# Side-chain replacements in a nanobody against a Stress responsive A/B Barrel Domain

The target is the Stress responsive A/B Barrel Domain from Streptosporangiales.

Target sequence: MLRHIIMLRWTPEATEDQKKAAEAGFRALPGAIAQIRGLACGPDLGLSTGAHDFAAVLDFDGADDWRVYQGHPAHRALVDGLIRPILDERASVQFDV

Starting nanobody, numbered sequentially along the chain: QWQLVESGGGLVQAGGSLRLSCTASGFTFSDYAMGWYRQTAGNEREWVAAISTQGVALYADSVKGRFTISRDNAKNTVYLQMNSLKPEDTAVYYCAAKVESSRGGRRGPRYWGQGTPVTVSS

Folding the sequences together gives this model.
Amino acid sequence: MLRHIIMLRWTPEATEDQKKAAEAGFRALPGAIAQIRGLACGPDLGLSTGAHDFAAVLDFDGADDWRVYQGHPAHRALVDGLIRPILDERASVQFDV
Amino acid sequence: QWQLVESGGGLVQAGGSLRLSCTASGFTFSDYAMGWYRQTAGNEREWVAAISTQGVALYADSVKGRFTISRDNAKNTVYLQMNSLKPEDTAVYYCAAKVESSRGGRRGPRYWGQGTPVTVSS
Repeated sequence: MLRHIIMLRWTPEATEDQKKAAEAGFRALPGAIAQIRGLACGPDLGLSTGAHDFAAVLDFDGADDWRVYQGHPAHRALVDGLIRPILDERASVQFDV
Repeated sequence: QWQLVESGGGLVQAGGSLRLSCTASGFTFSDYAMGWYRQTAGNEREWVAAISTQGVALYADSVKGRFTISRDNAKNTVYLQMNSLKPEDTAVYYCAAKVESSRGGRRGPRYWGQGTPVTVSS
């Protein structure tokens, strides 16, 4: 099982409606991308300083399924339509679980 | 027993419009992200549009600006409004449902409809 973790920092101009739309866009992905085995995501709780603003955790059978996700039209729709307009910083890591 | 039933397909001329409906029963519809897919003969199903439980929509590039997905949780129904139809949109259209969040979930949507055929003539 491959786990893909994304951490996002929003721009100062990002509205609450835009942040909520980005989260809901992630939550729409399982309906579009068969390769997603699991999804957990949400805004940072504000427990520590320097944290990113949002995280998503996606699970795949392996790297081939992760590559299908990366190239999937639904992933492009989320990134280009809902994330990139409000994105300041993105970090990610993939590891075996 | 769960069910997803598509309707509203048919024959239409290029430039025309159709509205597809997909009505759910046998599960808690409001907990599910919904999607529309289409399939032409000899090809795998292609994702078209998806909508979250909160009404946020995503579209494939090929349909963006022409198709609108929406949902009515009170009627357990998801819709696909298809405008400015092209012959390339000819396919069998399927709706599908999957819970938005679950670790260790199944691969792909949990529920599929039977499909509704759409033919766009030039």

Every structure and outcome here comes from computational prediction, and none from a laboratory measurement.

## S101R

S101, in the binder's CDR3 loop, only grazes target L39. Is the S101R variant a stronger binder than the starting design, our first parent?

No, the two are predicted to be equivalent, so the parent stays. Arginine also just grazes L39, apparently finding no use for its length or charge in this pose.

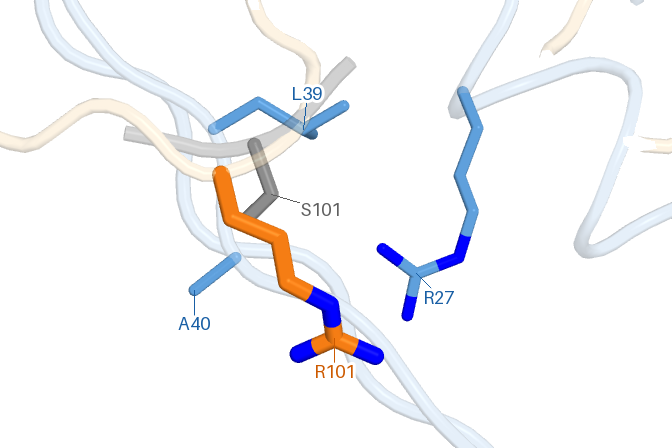
S101R near target R27, L39 and A40, with the old side chain gray, the new one orange and target residues blue. Here and below, any dashes link polar atoms that lie close in one sampled model; the description keeps to bonds found in a majority of the models.

## I51W, V56T and L58I

In CDR2, I51 brushes target A28, V56 rests on target A21 and A24, and L58 lies against target A77 and L78. Is the effect of I51W, V56T and L58I on affinity enhancing, neutral or detrimental?

Detrimental, by prediction. The variant cannot be placed reliably on the target, so contacts cannot tell us which replacement is responsible.

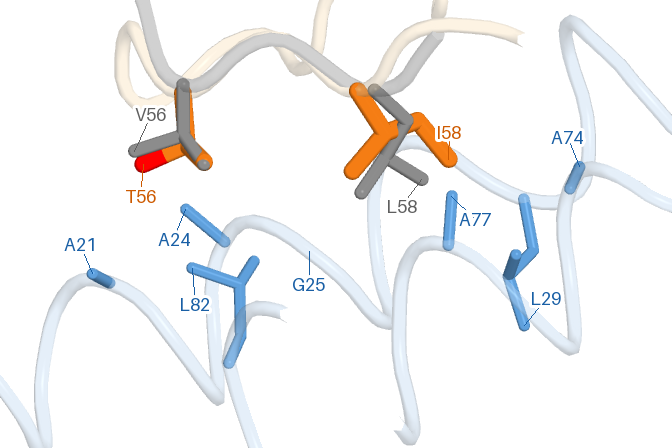
L58I and V56T with target A21, A24, A74, A77 and L82.

## S52L, L58W and R103L

S52 in CDR2 sits against target A24 and A28, L58 meets target A77 and L78, and R103 in CDR3 skims target G38. Would S52L, L58W and R103L together hurt the binder's grip?

Yes, predicted binding weakens greatly, and no dependable pose emerges. Larger CDR2 side chains may crowd the target's helices, though this step isolates none of the replacements.

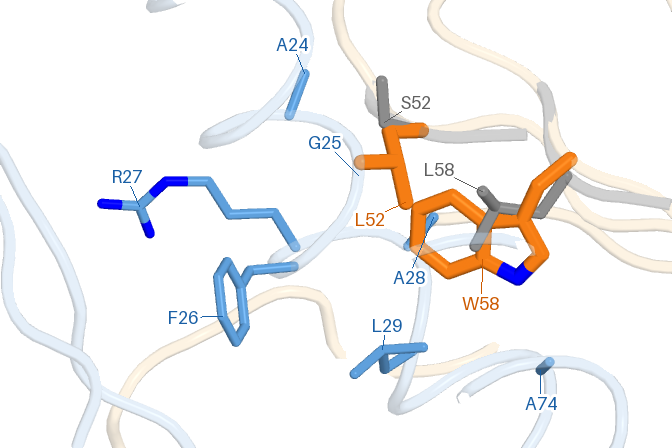
L58W and S52L laid onto the parent's pose, near target A24, G25, A28, L29 and A74.

## R107V

R107 in CDR3 lies against target Q35 and R37 and forms salt bridges with the target's D61 and D65. Is it true that R107V would impair recognition?

Not true; predicted recognition improves greatly, and this variant becomes the parent. The pose shifts, with valine nestling against target P30, R37 and G38 and hydrogen bonding to R37, backbone to backbone. Binder G105 moves its backbone bond from target R37 to L39, binder S101 and R110 gain hydrogen bonds, and binder G108 loses its bond to target A34. Valine favors extended backbones, so pairing with the target's strand plausibly outweighs the lost salt bridges.

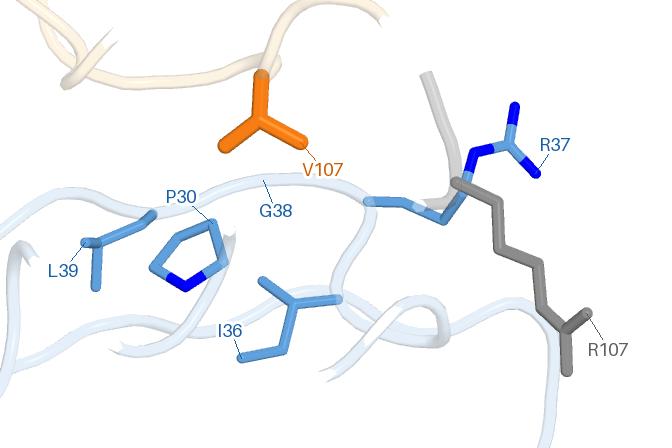
R107V, with the old binder laid onto the new pose, beside target P30 and I36 through L39.

## E100F

E100 in CDR3 leans on target R27. Which binds more strongly, the E100F variant or the parent?

The parent, by a wide predicted margin. Phenylalanine reaches target R27, P30 and L39, but among other shifts binder S101 loses its hydrogen bond to R27. A negative charge probably suits this arginine better than extra hydrophobic contact does.

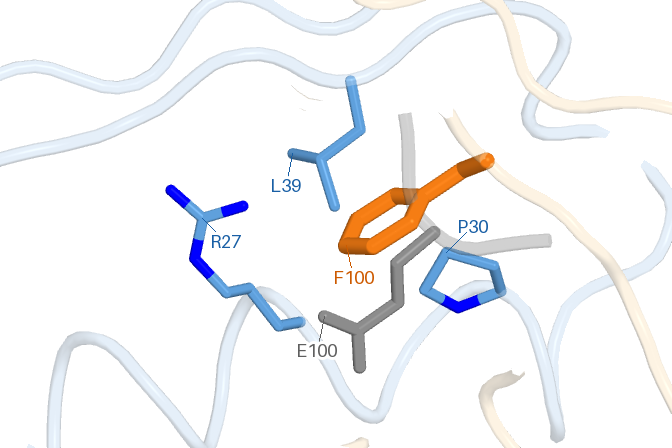
E100F, with the old binder laid onto the new pose, beside target R27, P30 and L39.

## S52M

Binder S52 now rests on target A24. Is the S52M variant a stronger binder than the parent?

No, it is predicted to be far weaker, with no trustworthy pose. Serine may fit a gap beside the helix that is too tight for methionine, consistent with the earlier variant containing leucine here.

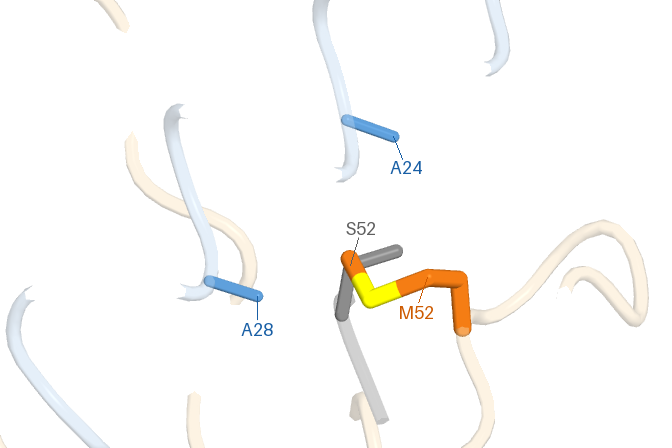
S52M beside target A24 and A28.

## S101G, G104E and R106Y

In CDR3, S101 makes a backbone hydrogen bond to target R27, G104 grazes target L39 and A40, and R106 sits near the like charge of target R37. How should we classify S101G, G104E and R106Y together: enhancing, neutral or detrimental?

Strongly detrimental to computed affinity. The new residues touch the target faintly at most, and both the bond to R27 and binder G105's bond to L39 disappear. Removing one glycine and adding another may reshape the loop, but the individual effects cannot be separated.

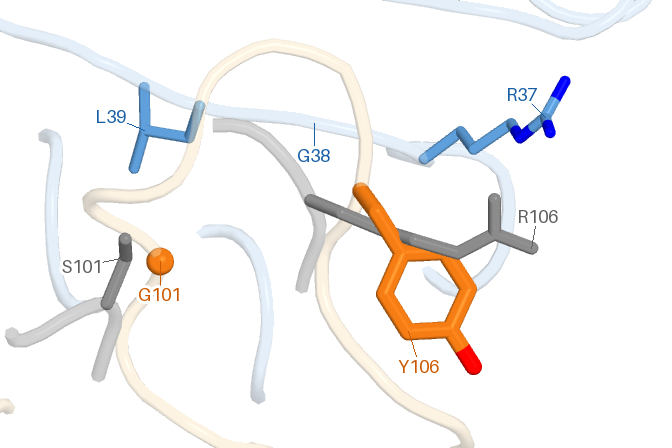
R106Y and S101G with target R37, G38 and L39.

## A33T

A33 in CDR1 only just reaches target A28. Would A33T hurt the binder's grip?

No, it is expected to improve it, and the replacement joins the parent. Threonine settles against A28, its slightly larger side chain probably filling space that alanine leaves empty.

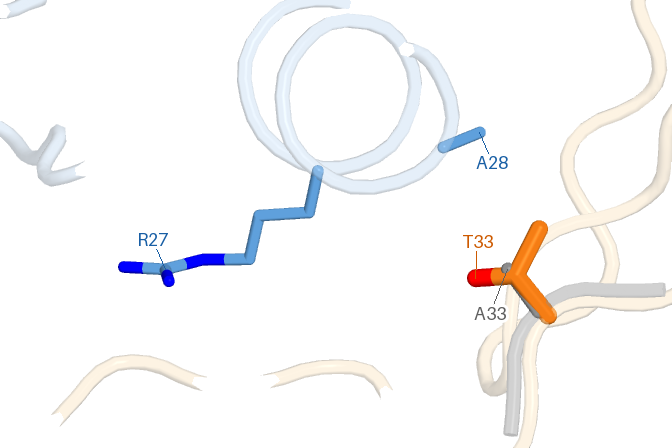
A33T beside target R27 and A28.

## V56Y

Binder V56 covers A21 and A24 on a target helix. Suppose we say that V56Y would impair recognition: is that true?

True, modelled recognition suffers badly. Tyrosine keeps both alanine contacts and adds target K20, so the contacts do not explain the loss. Perhaps this shallow surface accommodates a compact side chain more easily than a ring.

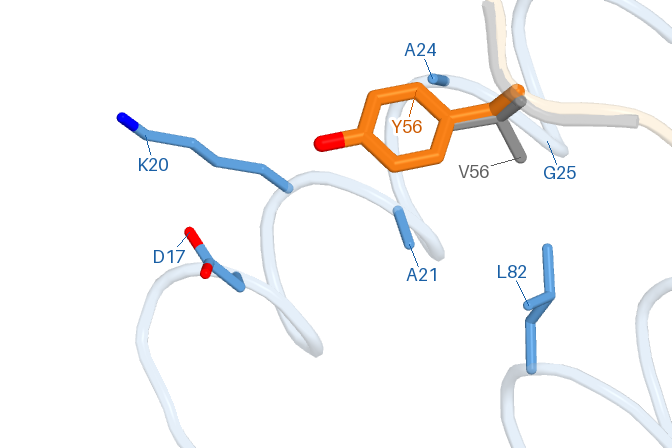
V56Y with target D17, K20, A21 and A24.

## S52F

Binder S52 still sits against target A24. How does S52F rank against the parent?

The parent is predicted to bind far more strongly, and the variant has no reliable placement. Leucine, methionine and phenylalanine here have all accompanied large losses, suggesting little room for bulk.

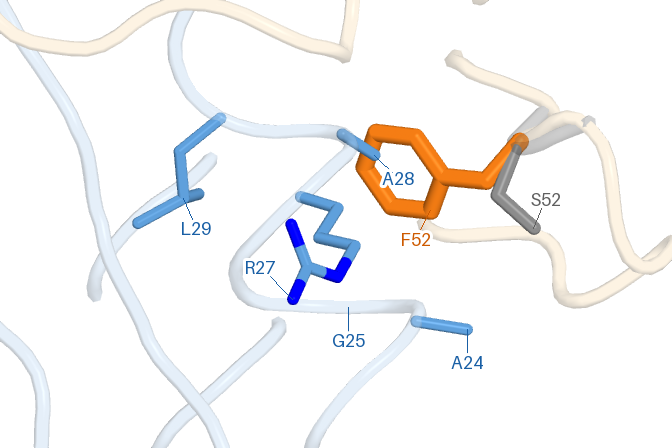
S52F laid onto the parent's pose, near target A24, G25, R27, A28 and L29.

## K98Y

K98 in CDR3 lies across target P30 and G31. Is the K98Y variant a stronger binder than the parent?

No, its computed binding is much weaker. Tyrosine touches the same residues, which leaves the cause unclear; lysine's flexibility or charge may matter.

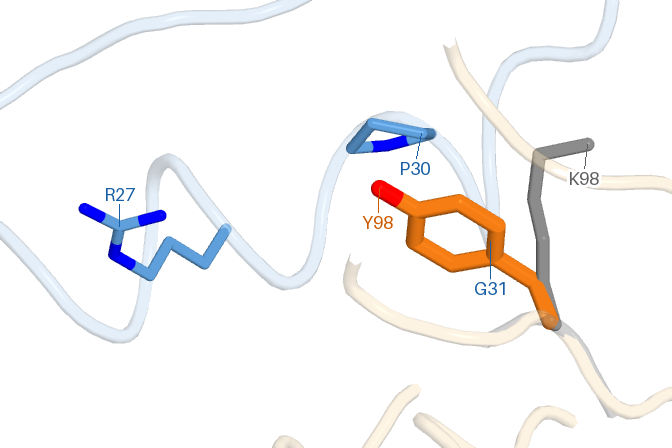
K98Y beside target R27, P30 and G31.

## L58V

Binder L58 occupies a hydrophobic patch formed by target A77, L78 and L82. Is L58V enhancing, neutral or detrimental?

Sharply detrimental to predicted affinity, and the pose becomes uncertain. Valine may be too short to span the patch. Variants containing isoleucine or tryptophan here also fare poorly, hinting that leucine's particular shape counts.

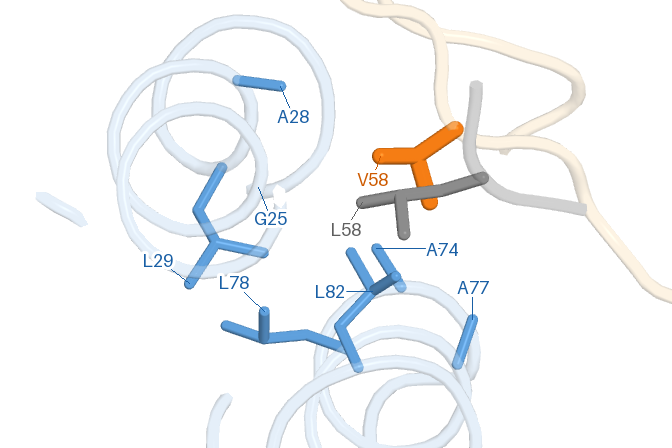
L58V among target A28, L29, A77, L78 and L82.

## E100Q

Binder E100 rests against target R27. Would E100Q, which keeps the size and removes the charge, loosen the binder's grip?

Yes, modelled binding weakens considerably. Glutamine scarcely reaches R27, although binder T33 gains a hydrogen bond to that residue's backbone. Together with E100F, this suggests that the negative charge itself is valuable.

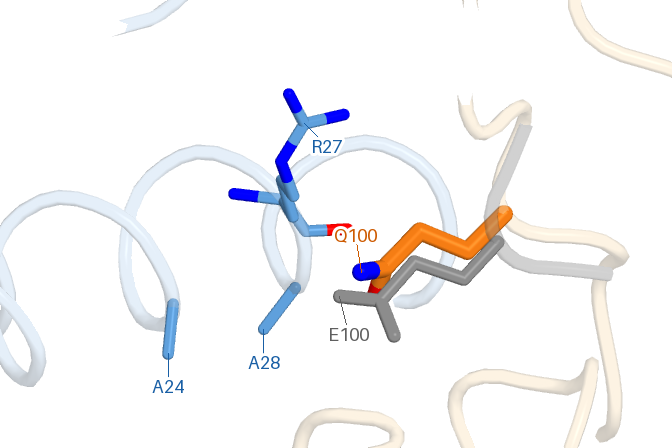
E100Q beside target A24, R27 and A28.

## R106L

Binder R106 makes only glancing contact with target R37 and G38. Is it true that R106L would impair recognition?

Not true; predicted recognition stays steady, and the parent is retained. Leucine touches the same residues just as lightly, so this side chain seems to contribute little.

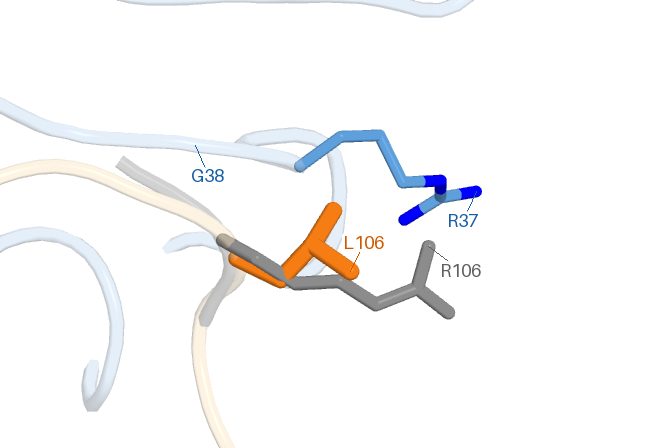
R106L near target R37 and G38.

## V56I, G105I and V107R

Binder V56 meets target A21 and A24, while binder G105 and V107 pair with the backbones of target L39 and R37. V107 also contacts target P30, I36 and G38. Which binds more strongly, the parent or the variant with V56I, G105I and V107R?

The parent, by far, according to the prediction. The variant yields no credible pose. Restoring arginine reverses an earlier gain and may disturb the strand pairing, though either isoleucine could also contribute.

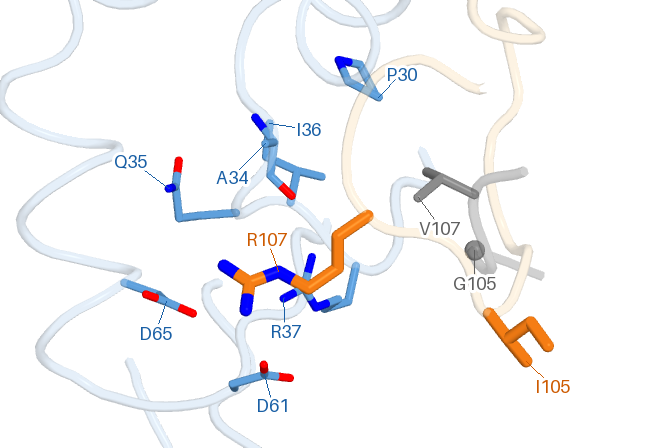
V107R and G105I laid onto the parent's pose, near target P30, I36, R37, D61 and D65.

## Y59S

Y59 in CDR2 brushes target A77. Is the Y59S variant a stronger binder than the parent?

No, predicted binding is equivalent, and tyrosine stays. Serine brushes A77 too, suggesting that the ring does little at the interface.

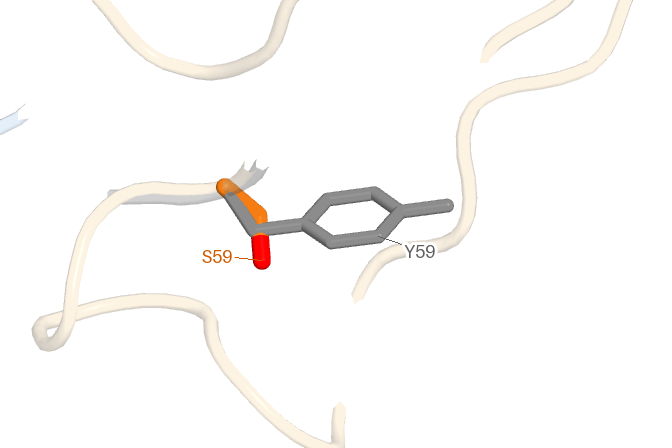
Y59S, with no target residue close enough to be drawn.

## S101R, S102P and R110S

In CDR3, S101 and S102 lightly touch target R27, while R110 lies against target A34 and hydrogen bonds to the backbone of target P30 and G31. Are S101R, S102P and R110S together enhancing, neutral or detrimental?

Enhancing, by prediction, and all three pass into the parent. Binder R101 forms a salt bridge with target E23 and lies against R27 despite their like charges. P102 and S110 make no lasting target contact, and binder L58 loses target L82.

The salt bridge is a plausible contributor, yet S101R alone is neutral in the first step. The shifted pose or a loop stiffened by proline may bring E23 within reach, so credit belongs to the set.

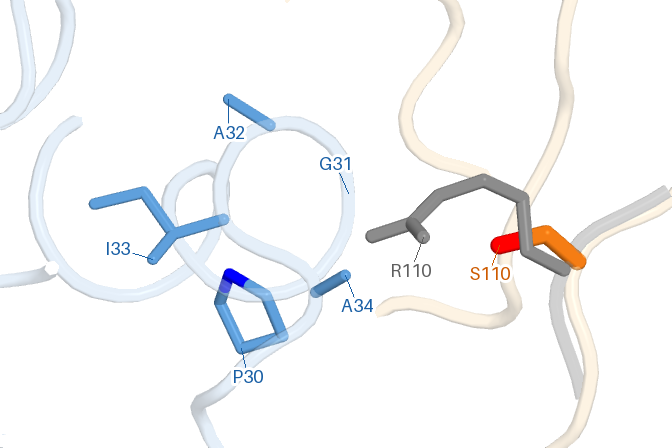
R110S beside target P30 through A34.

## K98S

Binder K98 still spans target P30 and G31. Would K98S hurt the binder's grip?

Yes, predicted binding falls steeply. Serine keeps only G31. Although binder P102 gains contacts, R101 loses its salt bridge to target E23, and binder Y37 its hydrogen bond to target A32. Lysine may help position its surroundings in a way that neither serine nor tyrosine reproduces.

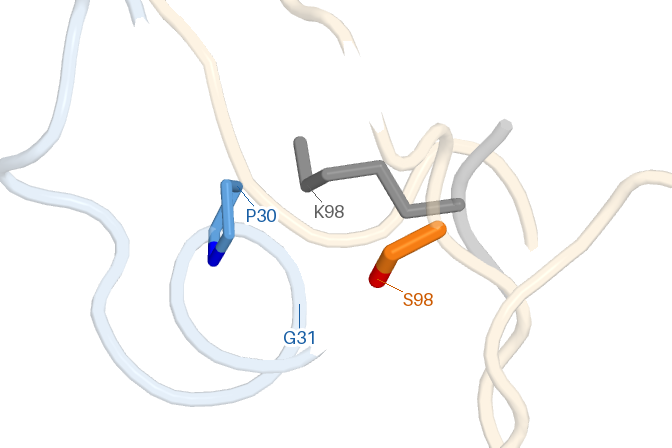
K98S beside target P30 and G31.

## What this target wants from a binder

The best design carries A33T, S101R, S102P, R107V and R110S, and its predicted binding ranks far above that of the start.

Final sequence: QWQLVESGGGLVQAGGSLRLSCTASGFTFSDYTMGWYRQTAGNEREWVAAISTQGVALYADSVKGRFTISRDNAKNTVYLQMNSLKPEDTAVYYCAAKVERPRGGRVGPSYWGQGTPVTVSS

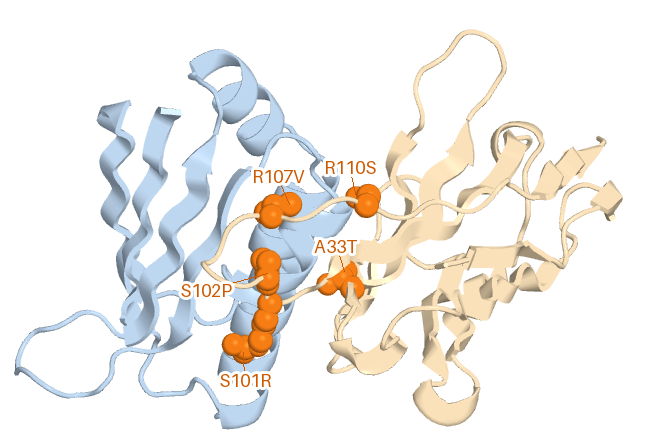
The final complex, with the target pale blue, the binder pale orange and side chains that differ from the start as orange spheres.

Against the target's helices, the predictions favor closely fitted binder side chains: threonine at 33 on A28, serine at 52 on A24, valine at 56 on A21 and A24, and leucine at 58 on A77 and L78. Along the target's strand, they favor valine at 107, with binder V107 and G105 bonding to the backbone of target R37 and L39.

They also favor an acidic E100 beside target R27, a long, flexible K98 over target P30 and G31 and, less certainly, R101 reaching target E23. The framework adds contacts that no step tests: Y37 with the backbone of target G31 and A32, W47 with target A32 and H72 through A74, and binder D61 with target R76.

The predictions argue against bulk at binder position 52, tyrosine at 56 or 98, shorter side chains at 58 or 98, loss of charge at 100, and arginine at 107. Touching more of this target appears to matter less than matching its shape and charge.